Side-chain recognition on a cyclophilin-like domain

The surface covered by this binder combines strands bearing aromatic and acidic side chains, a short helical turn displaying proline and tryptophan, and largely polar flanking loops. It belongs to a cyclophilin-like domain-containing protein from Sutterella.

Target sequence: MHKPVKHLAVAAASIVVAVGSPAAQTIDMVVDGAIYAIELNASAAAENFAKRLPMKVVWEDFGKLERIARLSERLDVGRDPVVKSPVRGTFAYYVPWGNLCLFRIGGNAPSRDLVELGAVDETALQAVIQSGGREVELRAR

Starting 66-residue minibinder: MSILEKLRKLFKENPNDISALEKLIDEAHAATFKQEDEDEHKAYRDLTWDMSQRLKRLEREAEEAQ

Structure prediction before any mutation:
């Protein structure tokens, strides 16, 4: 069959995917051998990010509000970047420095320089916080 | 004096005070997300980064001196 025969159903259920609002795709983050999901949104920036996987990153503390990881090459954020106030679990890209961000606490105002790529749940966020300076792998599911 | 100018001044006056830097970093980082003006957002975030790098260096030097 060329289509998911079932529908989805099944999968639909859960379709197969991320919950409630569908994420454009889910990728894996491997921390100390355990696998965590990152739910990417449907933006061109998130799609372009996913095309660069797999990659290895090192998260570091940026104040008490973020874990950040620099990318070796800047991300093409494409058209219509998602610009919203970050919340706990927001996964984003900060254009001027070329780094990924995982937010531990939200902010009040959005910035055009802070492009949302998706989100993680609490378990994934805690794993990143506990990874310290160890290398973490991001990869397509 | 603006909050940004005040934080820059305190950083300049306390460049080696770890406790002061920790407080300044938290304040500047939180202020970043209150700025709707993009130039101000970037200025607070850049200051937060500079202070964070200074703090990391001081902490490394203190450990190496032991």
């Amino acid at each position: 069959m060329h289509k998911p025969v079932k529908h989805l159903a099944v999968a639909a259920a859960s379709i197969v995917v991320a919950v409630g609002s569908p994420a454009a795709q889910t990728i894996d983050m491997v921390v100390d051998g355990a696998i965590y999901a990152i739910e990417l949104n449907a933006s061109a920036a998130a799609e372009n990010f996913a095309k660069r996987l797999p990659m290895k990153v090192v998260w570091e503390d940026f104040g008490k509000l973020e874990r950040i990881a620099r990318l070796s090459e800047r991300l093409d954020v494409g058209r219509d970047p998602v610009v919203k106030s970050p919340v706990r679990g927001t996964f984003a890209y900060y254009v001027p420095w070329g780094n990924l961000c995982l937010f531990r606490i939200g902010g009040n105002a959005p910035s055009r320089d802070l492009v949302e790529l998706g989100a993680v749940d609490e378990t994934a966020l805690q794993a990143v916080i506990q990874s310290g300076g160890r290398e973490v792998e991001l990869r397509a599911r | 004096m603006s909050i940004l100018e005040k934080l820059r001044k305190l950083f300049k006056e306390n460049p080696n005070d770890i406790s002061a830097l920790e407080k300044l970093i938290d304040e500047a980082h939180a202020a970043t997300f209150k700025q709707e003006d993009e130039d101000e957002h970037k200025a607070y975030r850049d200051l937060t980064w500079d202070m964070s790098q200074r703090l990391k260096r001081l902490e490394r030097e203190a450990e190496e001196a032991q």

The binder's second helix lay along target residues Lys64, Leu65 and Glu66, while its third crossed Phe62, Tyr94 and Trp97 and reached the loop around Ser111. Below, residues numbered 60 or higher belong to the target, and the rest to the binder. All structures were predicted and all outcomes computed from their interfaces, rather than measured. Each candidate was made from and compared with the current lead, initially the starting design.

1. K42R with D46Q, both in the third helix, left predicted affinity about the same. Lys42 had only grazed target Tyr94, whereas Arg42 formed a salt bridge with Asp113. Gln46 preserved the aspartate's hydrogen bond to Trp97. The added ion pair brought no evident net benefit, and the candidate was set aside.

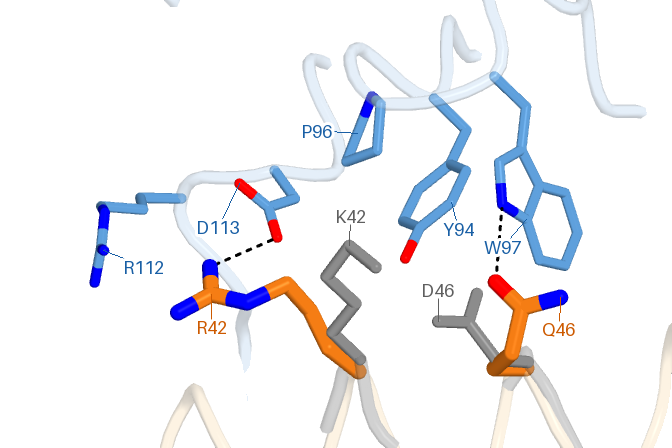
K42R and D46Q near target Tyr94, Trp97 and Asp113, with old side chains gray, new ones orange and target residues blue. In every panel, a dashed line is a polar contact in that particular model; the discussion ignores those that don't recur across predictions.

2. F33M with K56Y made predicted binding much weaker. In the second helix, Phe33 had rested against target Leu65, Pro86, Phe103 and Gly107; in the third, Lys56 had paired with Glu60. The candidate could not be placed reliably, so its contacts and each substitution's share of the loss were unknown.

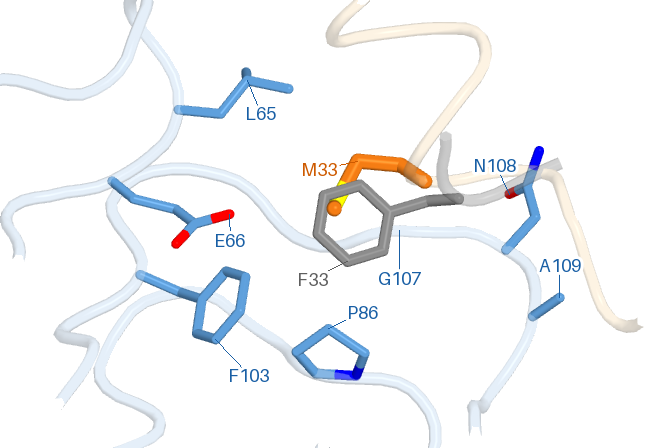
F33M, overlaid on the earlier design's pose, near target Leu65, Pro86 and Phe103.

3. F33N with R45K was strongly disfavored by the calculation. Arg45, in the third helix, had lain against target Phe62, Tyr94 and Trp97 while forming a salt bridge with Glu66. Lysine keeps the charge but lacks the flat guanidinium group that suits aromatic surroundings. That may have mattered, but no dependable complex emerged, and Asn33 could also have contributed.

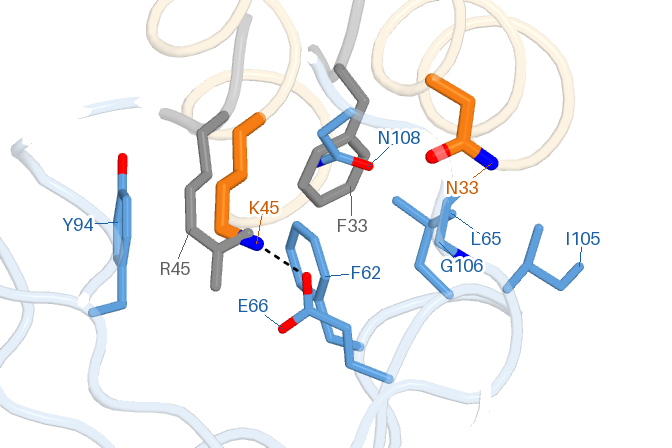
R45K and F33N with target Phe62, Glu66, Tyr94 and Asn108.

4. H29Y increased predicted affinity and gave a new lead. This second-helix tyrosine kept the histidine's packing against target Leu65 and Glu66 and its hydrogen bond to Glu66, while exchanging contacts with Phe62 and Gly63 for Ile105. Binder Lys42 also met Pro96. The longer ring plausibly fitted well enough to offset the loss of the Asp26–Lys64 and Lys56–Glu60 salt bridges.

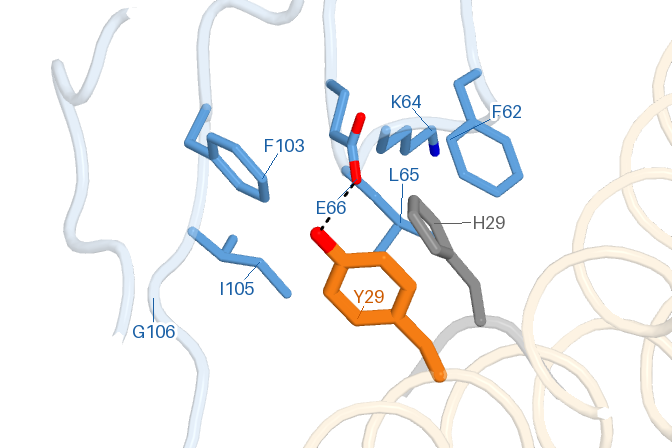
H29Y among target Phe62, Leu65, Glu66 and Ile105.

5. With E38Q, predicted binding was essentially unchanged, and the current lead stood. Glu38, early in the third helix, had touched target Arg112 and Asp113. Glutamine hydrogen-bonded to Ser111, Asp113 and the Arg112 backbone, and the Lys56–Glu60 bridge returned. Such polar contacts may have done little more than replace interactions with water.

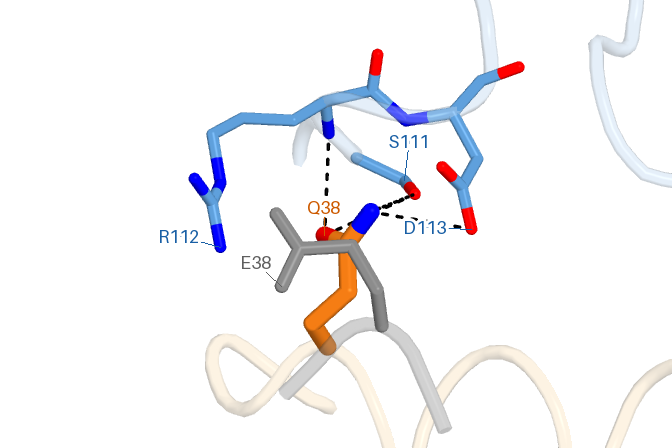
E38Q beside target Ser111, Arg112 and Asp113.

6. T48W was expected to give a far weaker binder. The compact Thr48 of the third helix had sat against target Phe62, and with tryptophan there no trustworthy arrangement was found. The indole was probably too large for the space between helix and target.

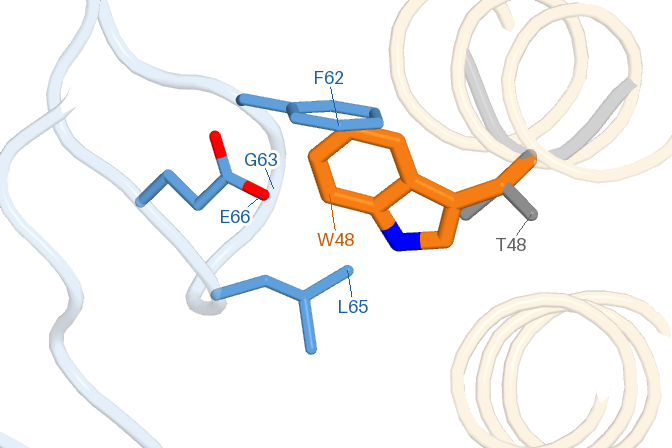
T48W, superimposed on the earlier design's pose, near target Phe62 and Leu65.

7. D46Q with T48V was favored by the calculation, and both were carried forward. Gln46 lay against target Trp97 where aspartate had hydrogen-bonded, and Val48 retained contact with Phe62. Binder Tyr29 reached Phe62, Trp49 met Glu60, and Ser52 bonded to the Gly63 backbone, although Phe33 lost some loop contacts. Since D46Q had appeared in an earlier neutral pair, the likelier source of the gain was valine, which offers the aromatic ring a methyl in place of a hydroxyl. It was not tested alone.

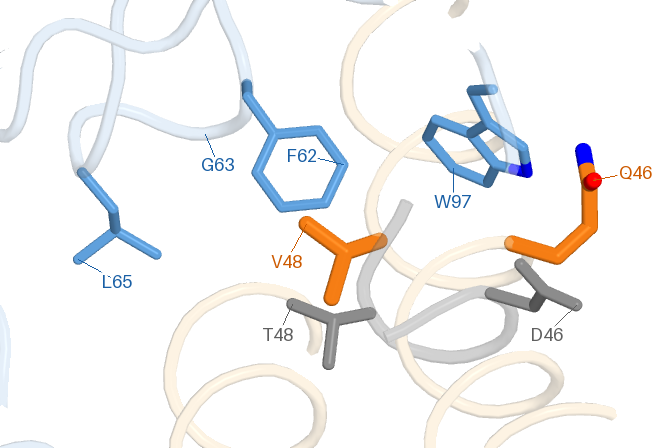
T48V and D46Q with target Phe62 and Trp97.

8. Predicted affinity decreased sharply with Y29W. Tryptophan touched target Phe62, Leu65 and Phe103, but gave up the tyrosine's hydrogen bonds to Glu66 and Asn108 and its contact with Ile105. Binder Ser52 also lost its hold on Phe62 and Gly63. Extra aromatic surface apparently could not replace a well-placed hydroxyl.

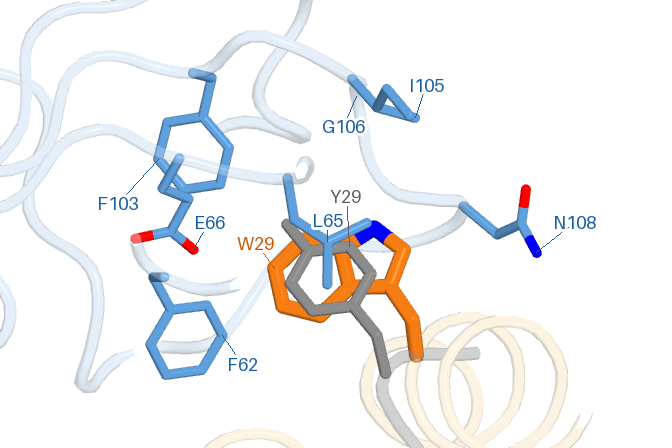
Y29W near target Leu65, Glu66, Phe103 and Asn108.

9. E38L with R45K gave much lower predicted affinity. Leu38 touched target Pro96, whereas glutamate had formed a salt bridge with Arg112. Lys45 stayed among Phe62, Tyr94 and Trp97 but no longer paired with Glu66, and binder His41 left Ser111. An unpartnered charge among those rings could be costly, though the two substitutions were not separated.

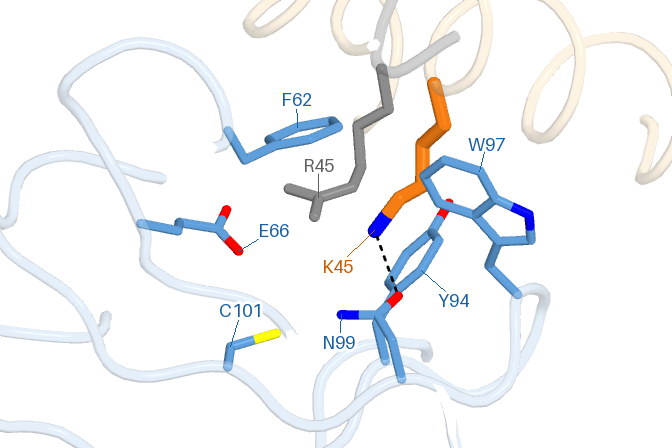
R45K among target Phe62, Glu66, Tyr94 and Trp97.

10. The calculation heavily disfavored I25V with F33Y, both in the second helix. Ile25 had only brushed target Gly63 and Leu65, and valine made no persistent contact. Tyr33 kept the phenylalanine's contacts with Asn108 and Leu114 and added a hydrogen bond to Glu66. These modest changes did not explain so large a loss.

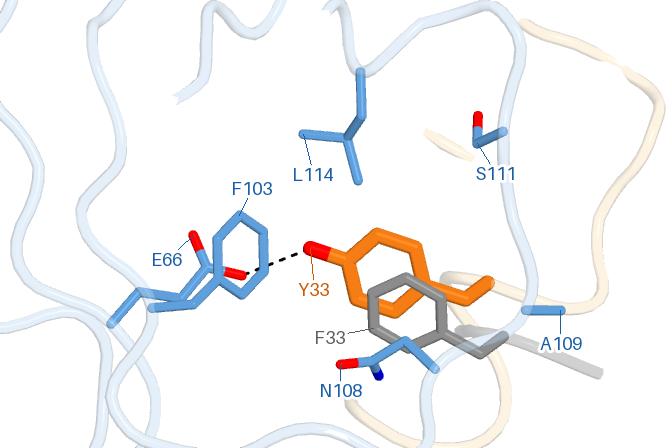
F33Y near target Glu66, Asn108 and Leu114.

11. For Y29R with R45Y, predicted binding was far weaker. The swap replaced both the tyrosine that hydrogen-bonded to target Glu66 and the arginine that paired with it, and the binder's placement became uncertain. The same chemical groups were evidently not interchangeable between the helices.

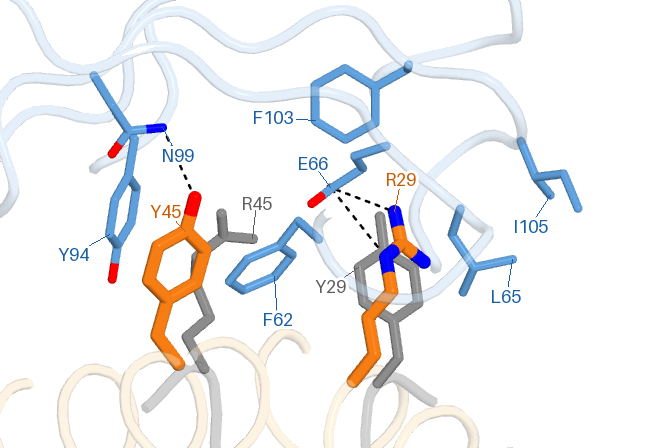
Y29R and R45Y around target Phe62, Glu66 and Tyr94.

12. F33G with S52T greatly increased predicted affinity, and this candidate became the current lead. Gly33 gave up the ring's contacts with target Asn108 and Leu114 but formed a backbone-to-backbone hydrogen bond with Ala109. In the third helix, Thr52 kept serine's bond to the Gly63 backbone and extended its packing from Phe62 to Asp61 and Gly63. Binder Tyr29 settled against Asn108, while the Glu59–Lys64 salt bridge disappeared. Glycine may have eased the approach to the loop while threonine's methyl filled a gap, but neither effect was isolated.

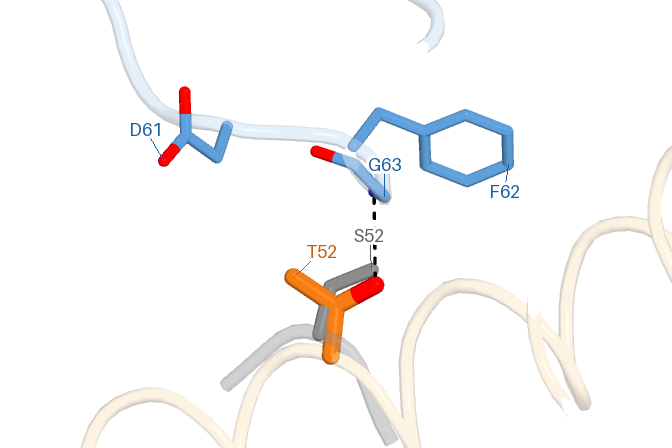
S52T beside target Asp61, Phe62 and Gly63.

13. Y29E with K42R lowered predicted affinity. Glu29 bonded to the backbone of target Lys64 and Leu65, abandoning the tyrosine's contacts with Phe62, Glu66, Ile105 and Asn108, perhaps because Glu66 repelled it. Arg42 stayed on Pro96 and added a bridge to Asp113, but this and a restored Asp26–Lys64 pair did not make up the difference.

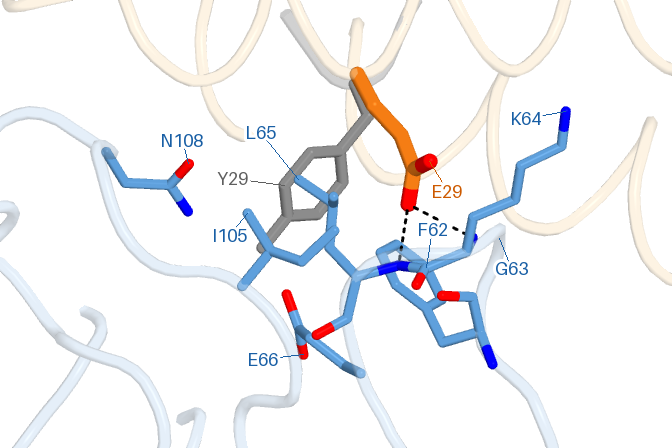
Y29E near target Lys64, Leu65, Glu66 and Asn108.

14. E38D made no appreciable difference to predicted binding and was not retained. The shorter acid lost the hydrogen bonds to target Ser111 and the Arg112 backbone while remaining near the negative Asp113. Those bonds therefore seemed to contribute little.

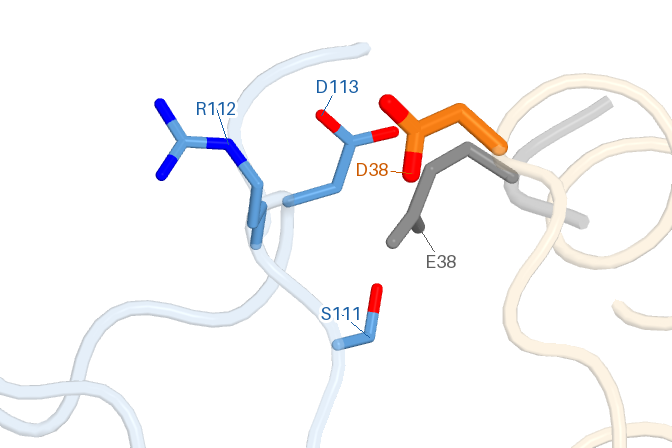
E38D beside target Ser111, Arg112 and Asp113.

15. The V48R candidate was expected to be a weaker binder. Arginine retained contact with target Phe62 and reached Leu65, but binder Tyr29 lost Phe62 and Glu66 and bonded to the Gly106 backbone. The long side chain appeared to displace the tyrosine, outweighing polar contacts gained by binder Asp26 and Lys56.

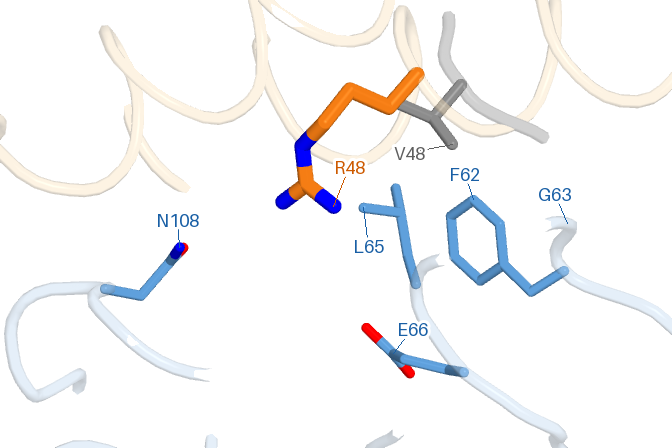
V48R near target Phe62, Leu65 and Glu66.

16. Predicted binding was stronger with E38K, which was carried forward. Lysine gave up the glutamate's hydrogen bonds to the target loop and lay against Asp113, while Asp26–Lys64 and Lys56–Asp61 salt bridges formed elsewhere. Because neutral glutamine had not helped, a positive charge near Asp113 was a plausible advantage, although Lys38 itself formed no salt bridge.

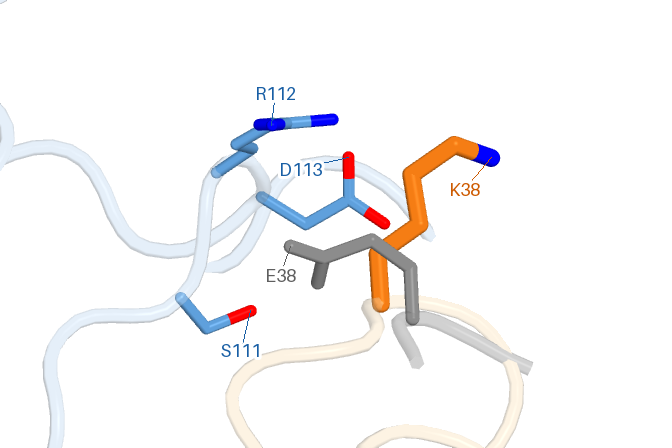
E38K beside target Ser111, Arg112 and Asp113.

17. K38D with V48I decreased predicted affinity. Asp38 put a negative charge back beside target Asp113. Ile48 still touched Phe62, but binder Tyr29 lost its packing against Glu66, His41 left Tyr94, and the Asp26–Lys64 bridge broke. Charge repulsion, added bulk or both could have been responsible.

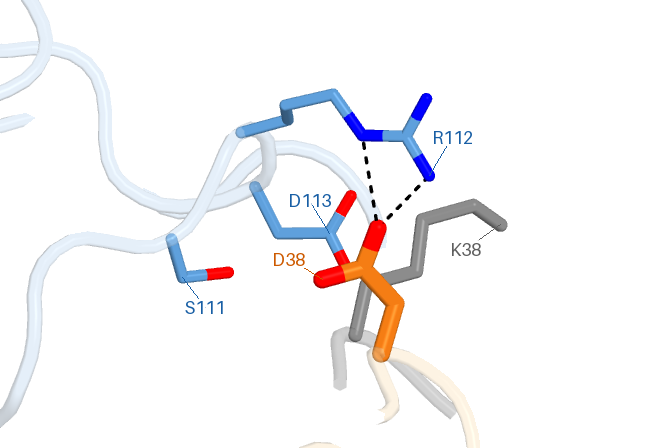
K38D beside target Ser111, Arg112 and Asp113.

18. V48K with Q53F was disfavored by a wide margin in the calculation. Val48 had rested on target Phe62, while Gln53, farther along the third helix, had only skimmed Glu60 and Asp61. No reliable binding geometry resulted. A long, charged residue at position 48 was the natural suspect after V48R, but a role for Phe53 could not be excluded.

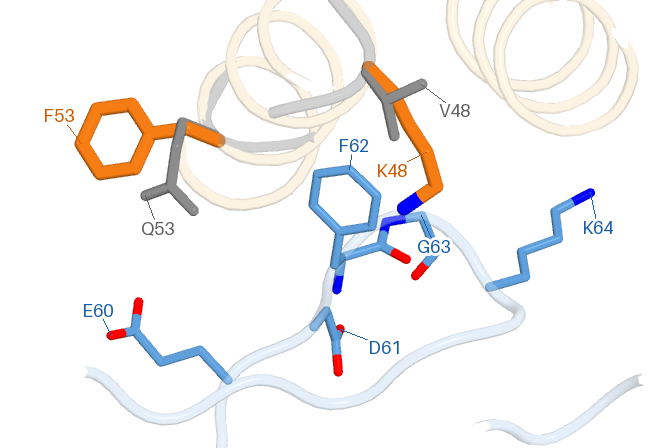
V48K and Q53F, overlaid on the earlier design's pose, near target Glu60, Asp61 and Phe62.

19. After A30I, predicted affinity stayed about level, and the current lead was kept. Neither side chain at this second-helix position made lasting contact with the target, so the added hydrophobic surface presumably went unused. Binder Tyr29 lost its hydrogen bond to Asn108 without evident penalty.

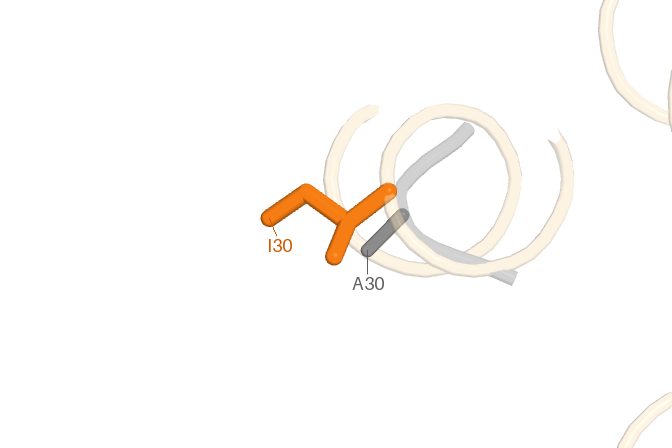
A30I, with no target residue close enough to be drawn.

The best design overall was candidate 16, which carried H29Y, F33G, E38K, D46Q, T48V and S52T. Its interface was modelled with confidence, and its predicted affinity was far higher than that of the starting design.

Final sequence: MSILEKLRKLFKENPNDISALEKLIDEAYAATGKQEDKDEHKAYRQLVWDMTQRLKRLEREAEEAQ

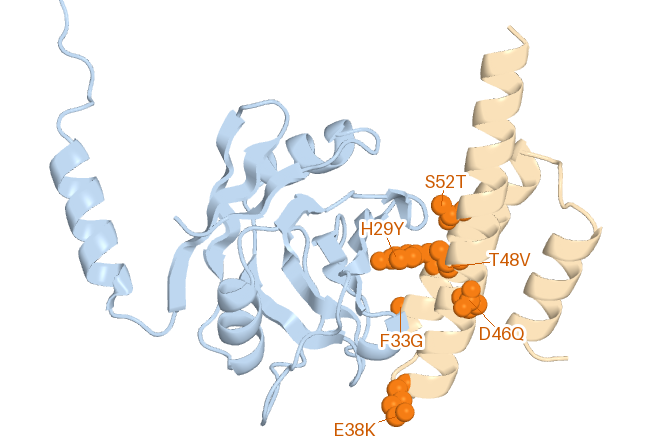
The final complex, with the target pale blue, the binder pale orange and side chains that differ from the start as orange spheres.

Taken together, the predictions favored a binder organized around target Phe62 and Glu66. Tyrosine at binder position 29 and arginine at 45 each combined packing with a polar interaction to Glu66, and every candidate that replaced either was disfavored. A small nonpolar valine suited position 48 against Phe62. Nearby, binder Trp49, which was never varied, covered Phe62, Ile68 and Trp97, and Gln46 adjoined Trp97.

Around this core, the predictions favored glycine at 33 together with threonine at 52, both hydrogen-bonded to target backbone, and lysine rather than an acid at 38, beside Asp113. They gave little reward for simply adding peripheral hydrogen bonds or salt bridges. They argued against bulky or long, positively charged side chains at 48, and against substitutions that pulled Tyr29 or Arg45 away from target Glu66.